# Mutating a nanobody against a nucleoside 2-deoxyribosyltransferase

The target was a nucleoside 2-deoxyribosyltransferase from a Prolixibacteraceae bacterium: MKIYISGKITGLKPEQFMPVFEKAESLLREAGYTNIVNPTKLGIHTGEDWSRAMAICMPELETCDAIYMLDNWRESFGARHELHRAMHRRIRIMFGPEDIN

The starting binder was a nanobody (VHH): QVQLQESGGGVVGPGGSLRLACAFSGRLSDKKIMAWFRQTPGEERDFVAAIMLSYGFISYGDFVEGRFTITRDNAKNTVNLQMNFLKPEDTADYYCAAGESPLTRKGEYYWGQGTQVTVSS

In silico complex, binder last:
Amino acid sequence: MKIYISGKITGLKPEQFMPVFEKAESLLREAGYTNIVNPTKLGIHTGEDWSRAMAICMPELETCDAIYMLDNWRESFGARHELHRAMHRRIRIMFGPEDIN
Amino acid sequence: QVQLQESGGGVVGPGGSLRLACAFSGRLSDKKIMAWFRQTPGEERDFVAAIMLSYGFISYGDFVEGRFTITRDNAKNTVNLQMNFLKPEDTADYYCAAGESPLTRKGEYYWGQGTQVTVSS
Repeated sequence: MKIYISGKITGLKPEQFMPVFEKAESLLREAGYTNIVNPTKLGIHTGEDWSRAMAICMPELETCDAIYMLDNWRESFGARHELHRAMHRRIRIMFGPEDIN
Repeated sequence: QVQLQESGGGVVGPGGSLRLACAFSGRLSDKKIMAWFRQTPGEERDFVAAIMLSYGFISYGDFVEGRFTITRDNAKNTVNLQMNFLKPEDTADYYCAAGESPLTRKGEYYWGQGTQVTVSS
């Protein structure tokens, strides 16, 4: 099962978003998932324009079986866009740790 | 177990309107996704619209182009699809679906039996 982590990066500094993504990845690995797409590890710079970031992330999401939405997703244009795609593609949607497993 | 029943399909002329309803019963988590899909013969089901019941988040397929509106009626326990400015390309079987967010397996939507929409001149 391949899981994509979705959350706010744009408008945050690395010390603000990196721990949130790493915590989510750790929780998923502790639950036994090994195939995790963490966007902070895809070589996307924080100054990258939105179009280029989506061109890197969308293909990765399209191959996933589930999307894990970080709590700040409502404040993120990118995360909201990814949620729209997941609903379109019938990708499983998880909100927080209670939805793992 | 969620049970779904579509209604409201029929025949209409180009530019016309139809209102589809999906009645659902059974236990629903507050994270349930209710959606409409459509299918023409020989093709995979195409995404029309979805609503996340607890968050009110709504998404439409690209071909909708503002012509359709998905709404929830809590009193009637239905999810409705108002379809305006219908085109011949909208001719399809329309399916209601319900997805449980905690379920992990791909394709775990509960499906209705479908309702036919025909747009003809």

Residues are numbered sequentially along each chain, without an antibody numbering scheme. All structures here are models, and every binding outcome is a prediction drawn from them, not a measurement.

The site combined a helical face of the target (Trp73, Arg74, Arg80, Leu83, His84, Met87 and His88) with Arg90 in a loop, a strand carrying Arg92 and Ile93, and the nearby Phe95, Glu98 and Asp99. The nanobody's CDR2 lay against the helices, with framework Phe47 on Met87 and His88. Its Phe37, Tyr109 and Trp111 gathered around Arg90, while CDR3 hydrogen-bonded to the strand and CDR1 reached the acidic pair.

Each mutant was built from and compared with the best design so far, called the reference.

## 1. Y55R

The Y55R variant was predicted to bind about as well as the starting design, which remained the reference. In CDR2, Tyr55 had rested against the target's Trp73, Arg74 and Phe95. Arginine lost Trp73 but kept Phe95 and made a backbone hydrogen bond with Arg74, apparently an even trade.

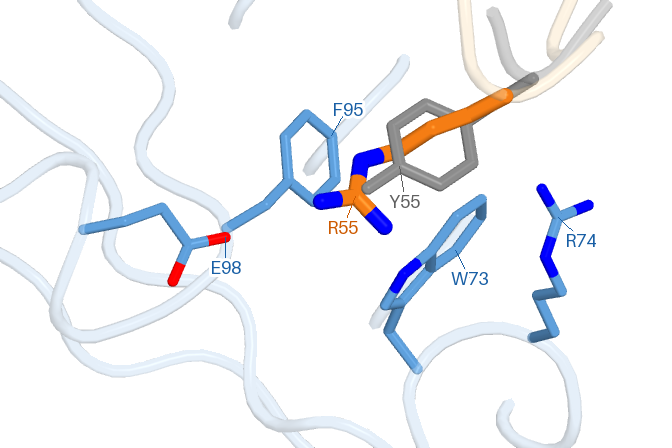
Y55R, with the old side chain in gray, the new one in orange, and the target's Trp73, Arg74, Phe95 and Glu98 in blue. Only one of the repeated predictions is pictured each time, with dashes for its possible hydrogen bonds; only those that persist from model to model count as bonds in the text.

## 2. F57A

Our calculations indicated that F57A disfavored complex formation. The CDR2 residue Phe57 had spanned the target's Trp73, Arg80, Leu83, His84 and Met87. The mutant could not be placed reliably, but a methyl group would probably leave much of that patch uncovered.

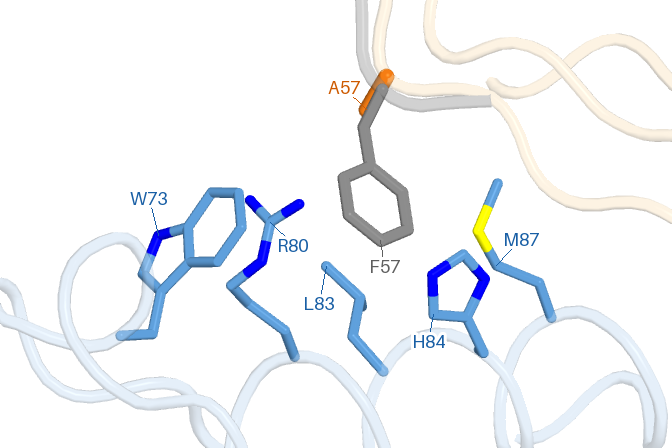
F57A, laid onto the reference pose beside the target's Trp73, Arg80, Leu83, His84 and Met87.

## 3. I33L

Incorporating I33L left predicted affinity about the same. Ile33 in CDR1 had only grazed the target's Met87 and Ile93. Leucine settled against Met87, but the binder's Lys31 lost its salt bridge to Asp99, perhaps offsetting the gain.

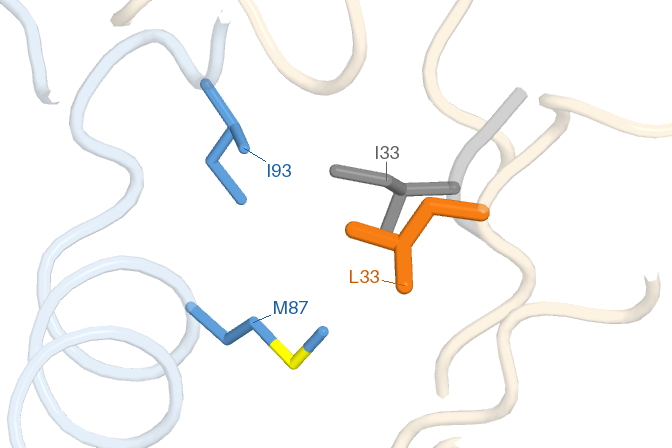
I33L near the target's Met87 and Ile93.

## 4. S59R

S59R was expected to weaken binding. Ser59 in CDR2 had hydrogen-bonded to the target's His84 and nestled against it and Met87. Arginine gave no trustworthy model of the complex, plausibly because it was too long for a serine-sized space.

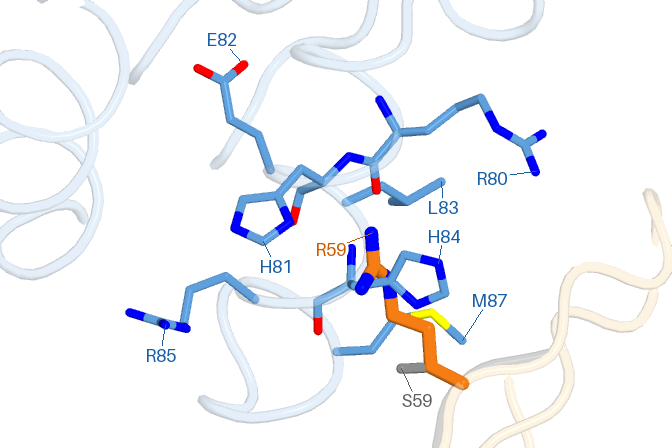
S59R, laid onto the reference pose along the target's helix from Arg80 to Met87.

## 5. Y109R

The Y109R variant was predicted to bind worse. Tyr109 in CDR3 had lain against the target's Arg90, and aromatic rings make good partners for arginine's flat, positive tip. The mutant's pose was uncertain, but removing the ring and adding a like charge could both have hurt.

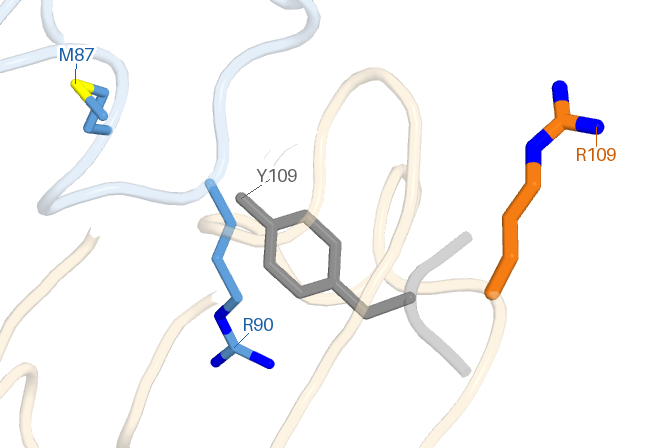
Y109R, laid onto the reference pose near the target's Met87 and Arg90.

## 6. M52L

Our calculations indicated that M52L strongly favored complex formation, and it became the reference. At this CDR2 position, methionine and leucine both touched the target's hydrophobic Leu83, Met87 and Phe95, so the contacts alone did not explain the gain. The branched, less flexible leucine may have fitted more snugly and given up less freedom on binding.

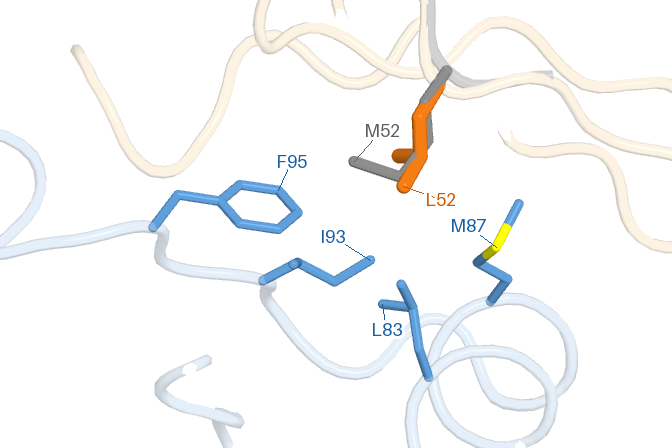
M52L among the target's Leu83, Met87, Ile93 and Phe95.

## 7. I33Q/L103A/R105E

Incorporating I33Q/L103A/R105E barely altered predicted affinity, so the M52L design stayed the reference. Ile33 had by now been resting on the target's Met87, which glutamine only brushed. In CDR3, Ala103 made a backbone hydrogen bond to Arg92 where leucine had no lasting contact, and Glu105 lost arginine's faint touch on Arg92. The binder's Gly107 also gained a backbone hydrogen bond with Arg90. These gains and losses may have cancelled.

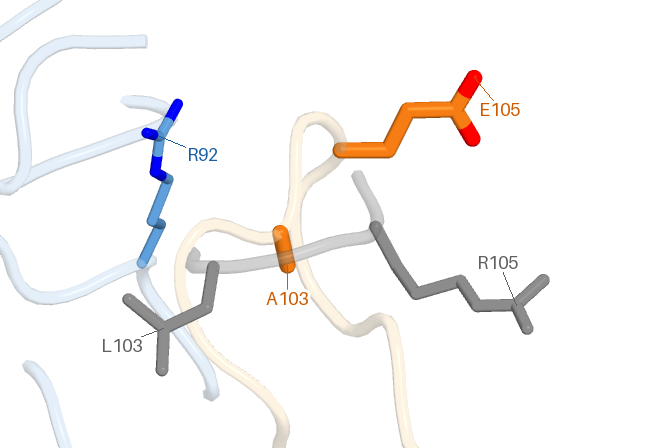
L103A and R105E near the target's Arg92, with the old binder laid onto the new pose.

## 8. Y55G

Y55G was expected to weaken binding sharply, and no dependable pose emerged. Glycine removed the ring that had covered the target's Trp73, Arg74 and Phe95, and its flexibility may also have loosened CDR2.

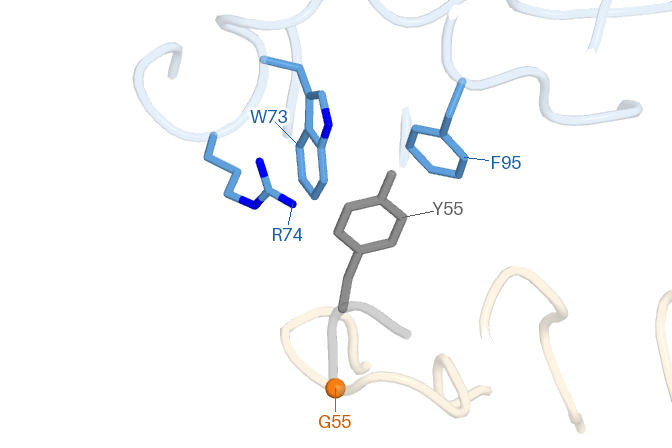
Y55G, laid onto the reference pose beside the target's Trp73, Arg74 and Phe95.

## 9. F57I

The F57I variant was predicted to bind about as well as the reference. Isoleucine kept the target's Trp73, Leu83 and Met87 but let go of Arg80 and His84. Elsewhere in the binder, Leu52 lost Leu83 and Tyr55 lost Trp73, while Thr104 gained a backbone hydrogen bond to Arg92. A sizeable hydrophobic side chain seemed sufficient, even without a ring.

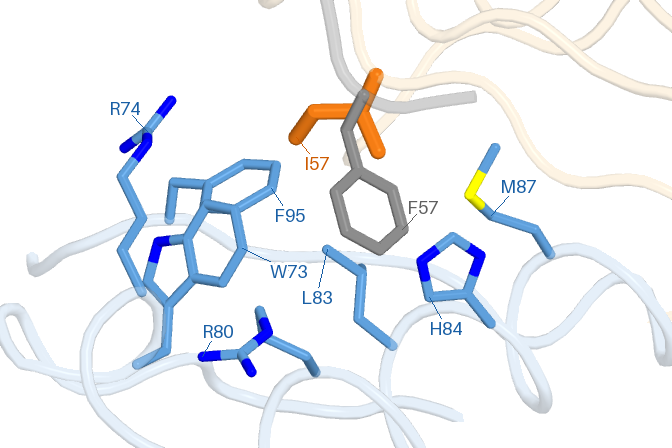
F57I amid the target's Trp73, Arg80, Leu83, His84 and Met87.

## 10. S59M

Our calculations indicated that S59M strongly disfavored complex formation. In the reference, Ser59 hydrogen-bonded to both His84 and His88 of the target. Methionine, which yielded no reliable pose, lacked the hydroxyl and probably crowded the helix.

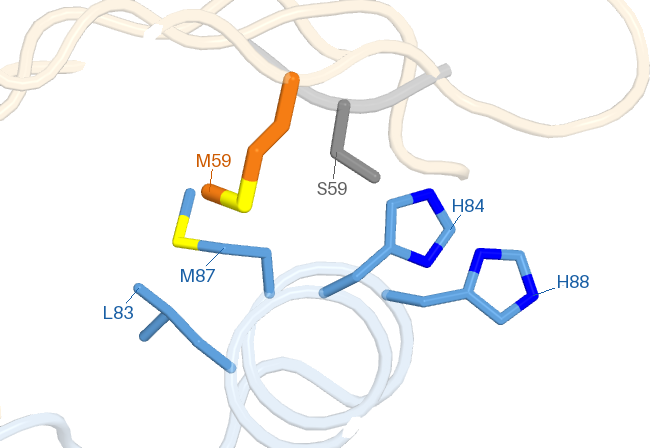
S59M beside the target's Leu83, His84, Met87 and His88.

## 11. Y55A

Incorporating Y55A reduced predicted affinity. Alanine still touched the target's Trp73 but lost Arg74 and Phe95, and the binder's Leu52 slipped off Met87. Since arginine had been tolerated here, reaching as far as Phe95 may have mattered more than being aromatic.

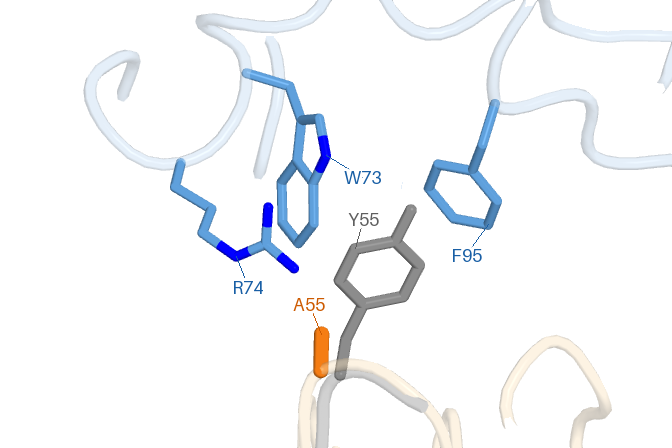
Y55A beside the target's Trp73, Arg74 and Phe95.

## 12. K31Y

K31Y was expected to improve binding, and it joined M52L in the new reference. Lys31 in CDR1 had formed salt bridges with the target's Glu98 and Asp99, whereas tyrosine made no persistent contact. The neighboring Lys32 took over the bridge to Asp99 and hydrogen-bonded to the backbone of Ile93. The benefit therefore looked indirect, perhaps from a better-seated loop.

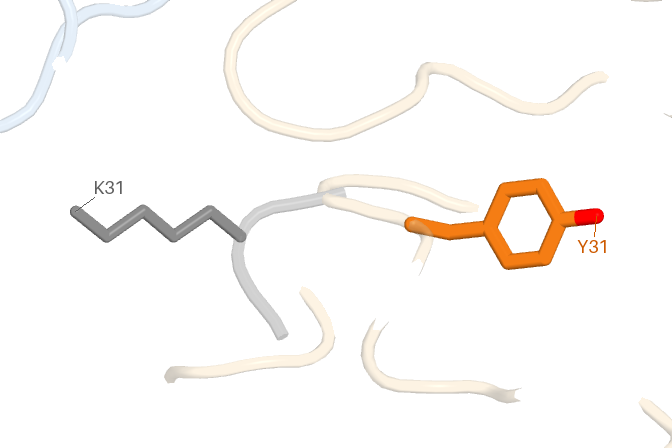
K31Y, with the old binder laid onto the new pose and no target residue close enough to draw.

## 13. P102L/T104K/K106N

The P102L/T104K/K106N variant was predicted to bind worse. In CDR3, neither proline nor leucine at 102 engaged the target steadily in these models. Lys104 skimmed the target's Arg92 as threonine had, and Asn106 lost lysine's glancing contact with it. Such small changes did not explain the decline, and no single mutation could be blamed.

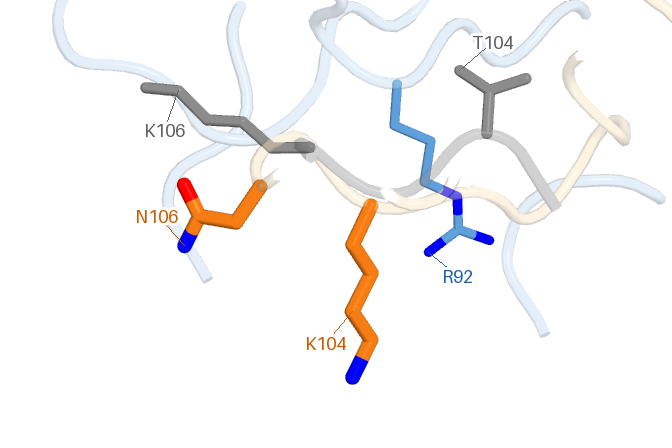
T104K and K106N near the target's Arg92, with the old binder laid onto the new pose.

## 14. F57Y

Our calculations indicated that F57Y strongly disfavored complex formation. Tyrosine kept the target's Arg80 and Leu83 but lost Trp73, His84 and Met87. The binder's Ser59 and Tyr60 also lost their hydrogen bonds to His88. The added hydroxyl probably did not fit this largely nonpolar patch and displaced the ring and its neighbors.

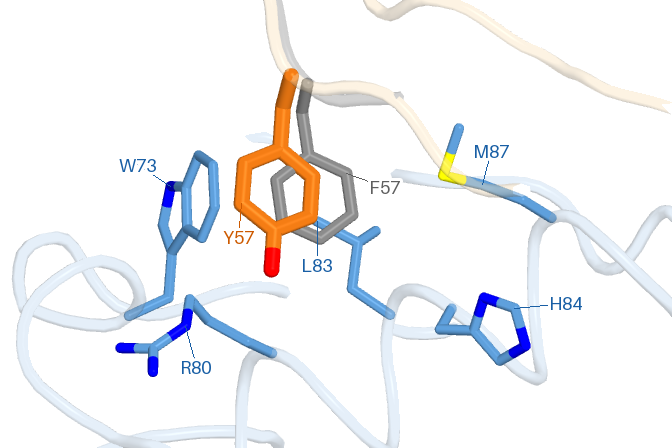
F57Y beside the target's Trp73, Arg80, Leu83, His84 and Met87.

## 15. F57M

Incorporating F57M left predicted affinity roughly unchanged, and Phe57 was retained. Methionine held the target's Trp73, Leu83, His84 and Met87, losing only Arg80. Like isoleucine, it seemed to supply enough nonpolar bulk.

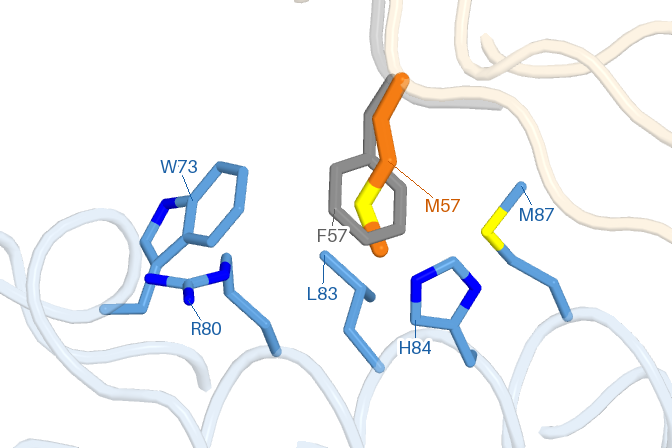
F57M beside the target's Trp73, Arg80, Leu83, His84 and Met87.

## 16. S59D

S59D was expected to weaken binding greatly, and the complex could not be modeled with confidence. Aspartate can pair with histidine, but here it would probably bury a charge where serine had fitted against the target's His84, Met87 and His88. With positive, nonpolar and negative replacements all faring worse, serine's small size and hydroxyl seemed to be what counted.

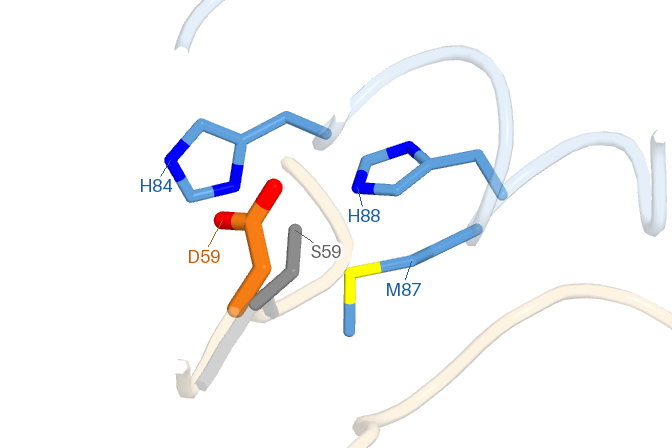
S59D, laid onto the reference pose beside the target's His84, Met87 and His88.

## 17. S101P/P102L/K106D

The S101P/P102L/K106D variant was predicted to bind better and became the reference. CDR3 positions 101 and 102 had no stable target contact before or after, and Asp106 grazed the target's Arg92 as lysine had. The gains lay elsewhere: the binder's Glu100 hydrogen-bonded to the backbone of Ile93, and Arg105 lay against Glu98 and bonded to its backbone. The mutations may have reshaped the loop together, but none could be credited alone.

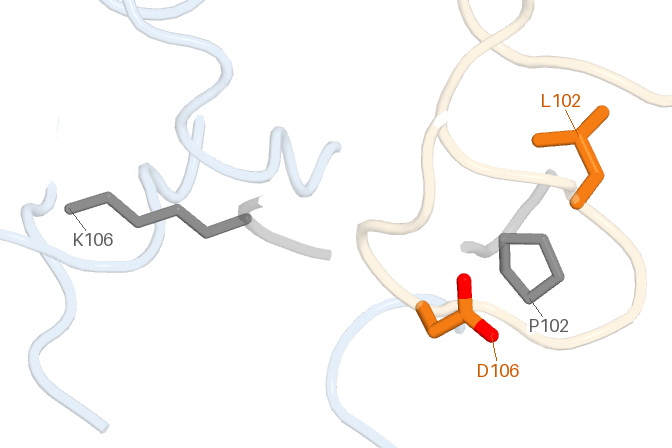
K106D and P102L, with the old binder laid onto the new pose and no target residue close enough to draw.

## The resulting design

The best design overall carried K31Y/M52L/S101P/P102L/K106D. It had a confidently modeled interface and was predicted to bind far better than the start.

Its sequence was: QVQLQESGGGVVGPGGSLRLACAFSGRLSDYKIMAWFRQTPGEERDFVAAILLSYGFISYGDFVEGRFTITRDNAKNTVNLQMNFLKPEDTADYYCAAGEPLLTRDGEYYWGQGTQVTVSS

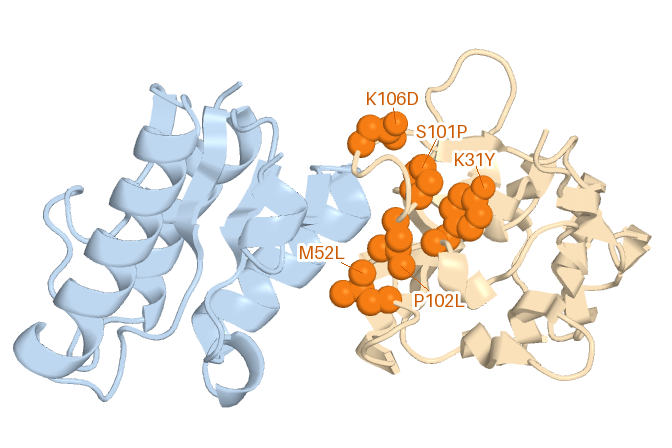
The whole complex, with the target in pale blue, the binder in pale orange, and side chains that differ from the start as orange spheres.

## What this target wants

The predictions favored a closely fitted CDR2 over the target's Trp73, Leu83, Met87 and Phe95. That meant leucine at binder position 52, a long side chain such as tyrosine or arginine at 55, and phenylalanine, isoleucine or methionine at 57. Position 59 favored serine, hydrogen-bonding to His84 and His88.

Around this core, the best model kept the binder's Phe47 on Met87 and His88, and the rings of Phe37, Tyr109 and Trp111 on Arg90, though of these only Tyr109 was tested. Lys32, Glu100 and Arg105 secured the target's strand and acidic pair, contacts that appeared after nearby loop positions were mutated.

The predictions argued against glycine or alanine at 55, alanine or tyrosine at 57, larger or charged residues at 59, and arginine at 109.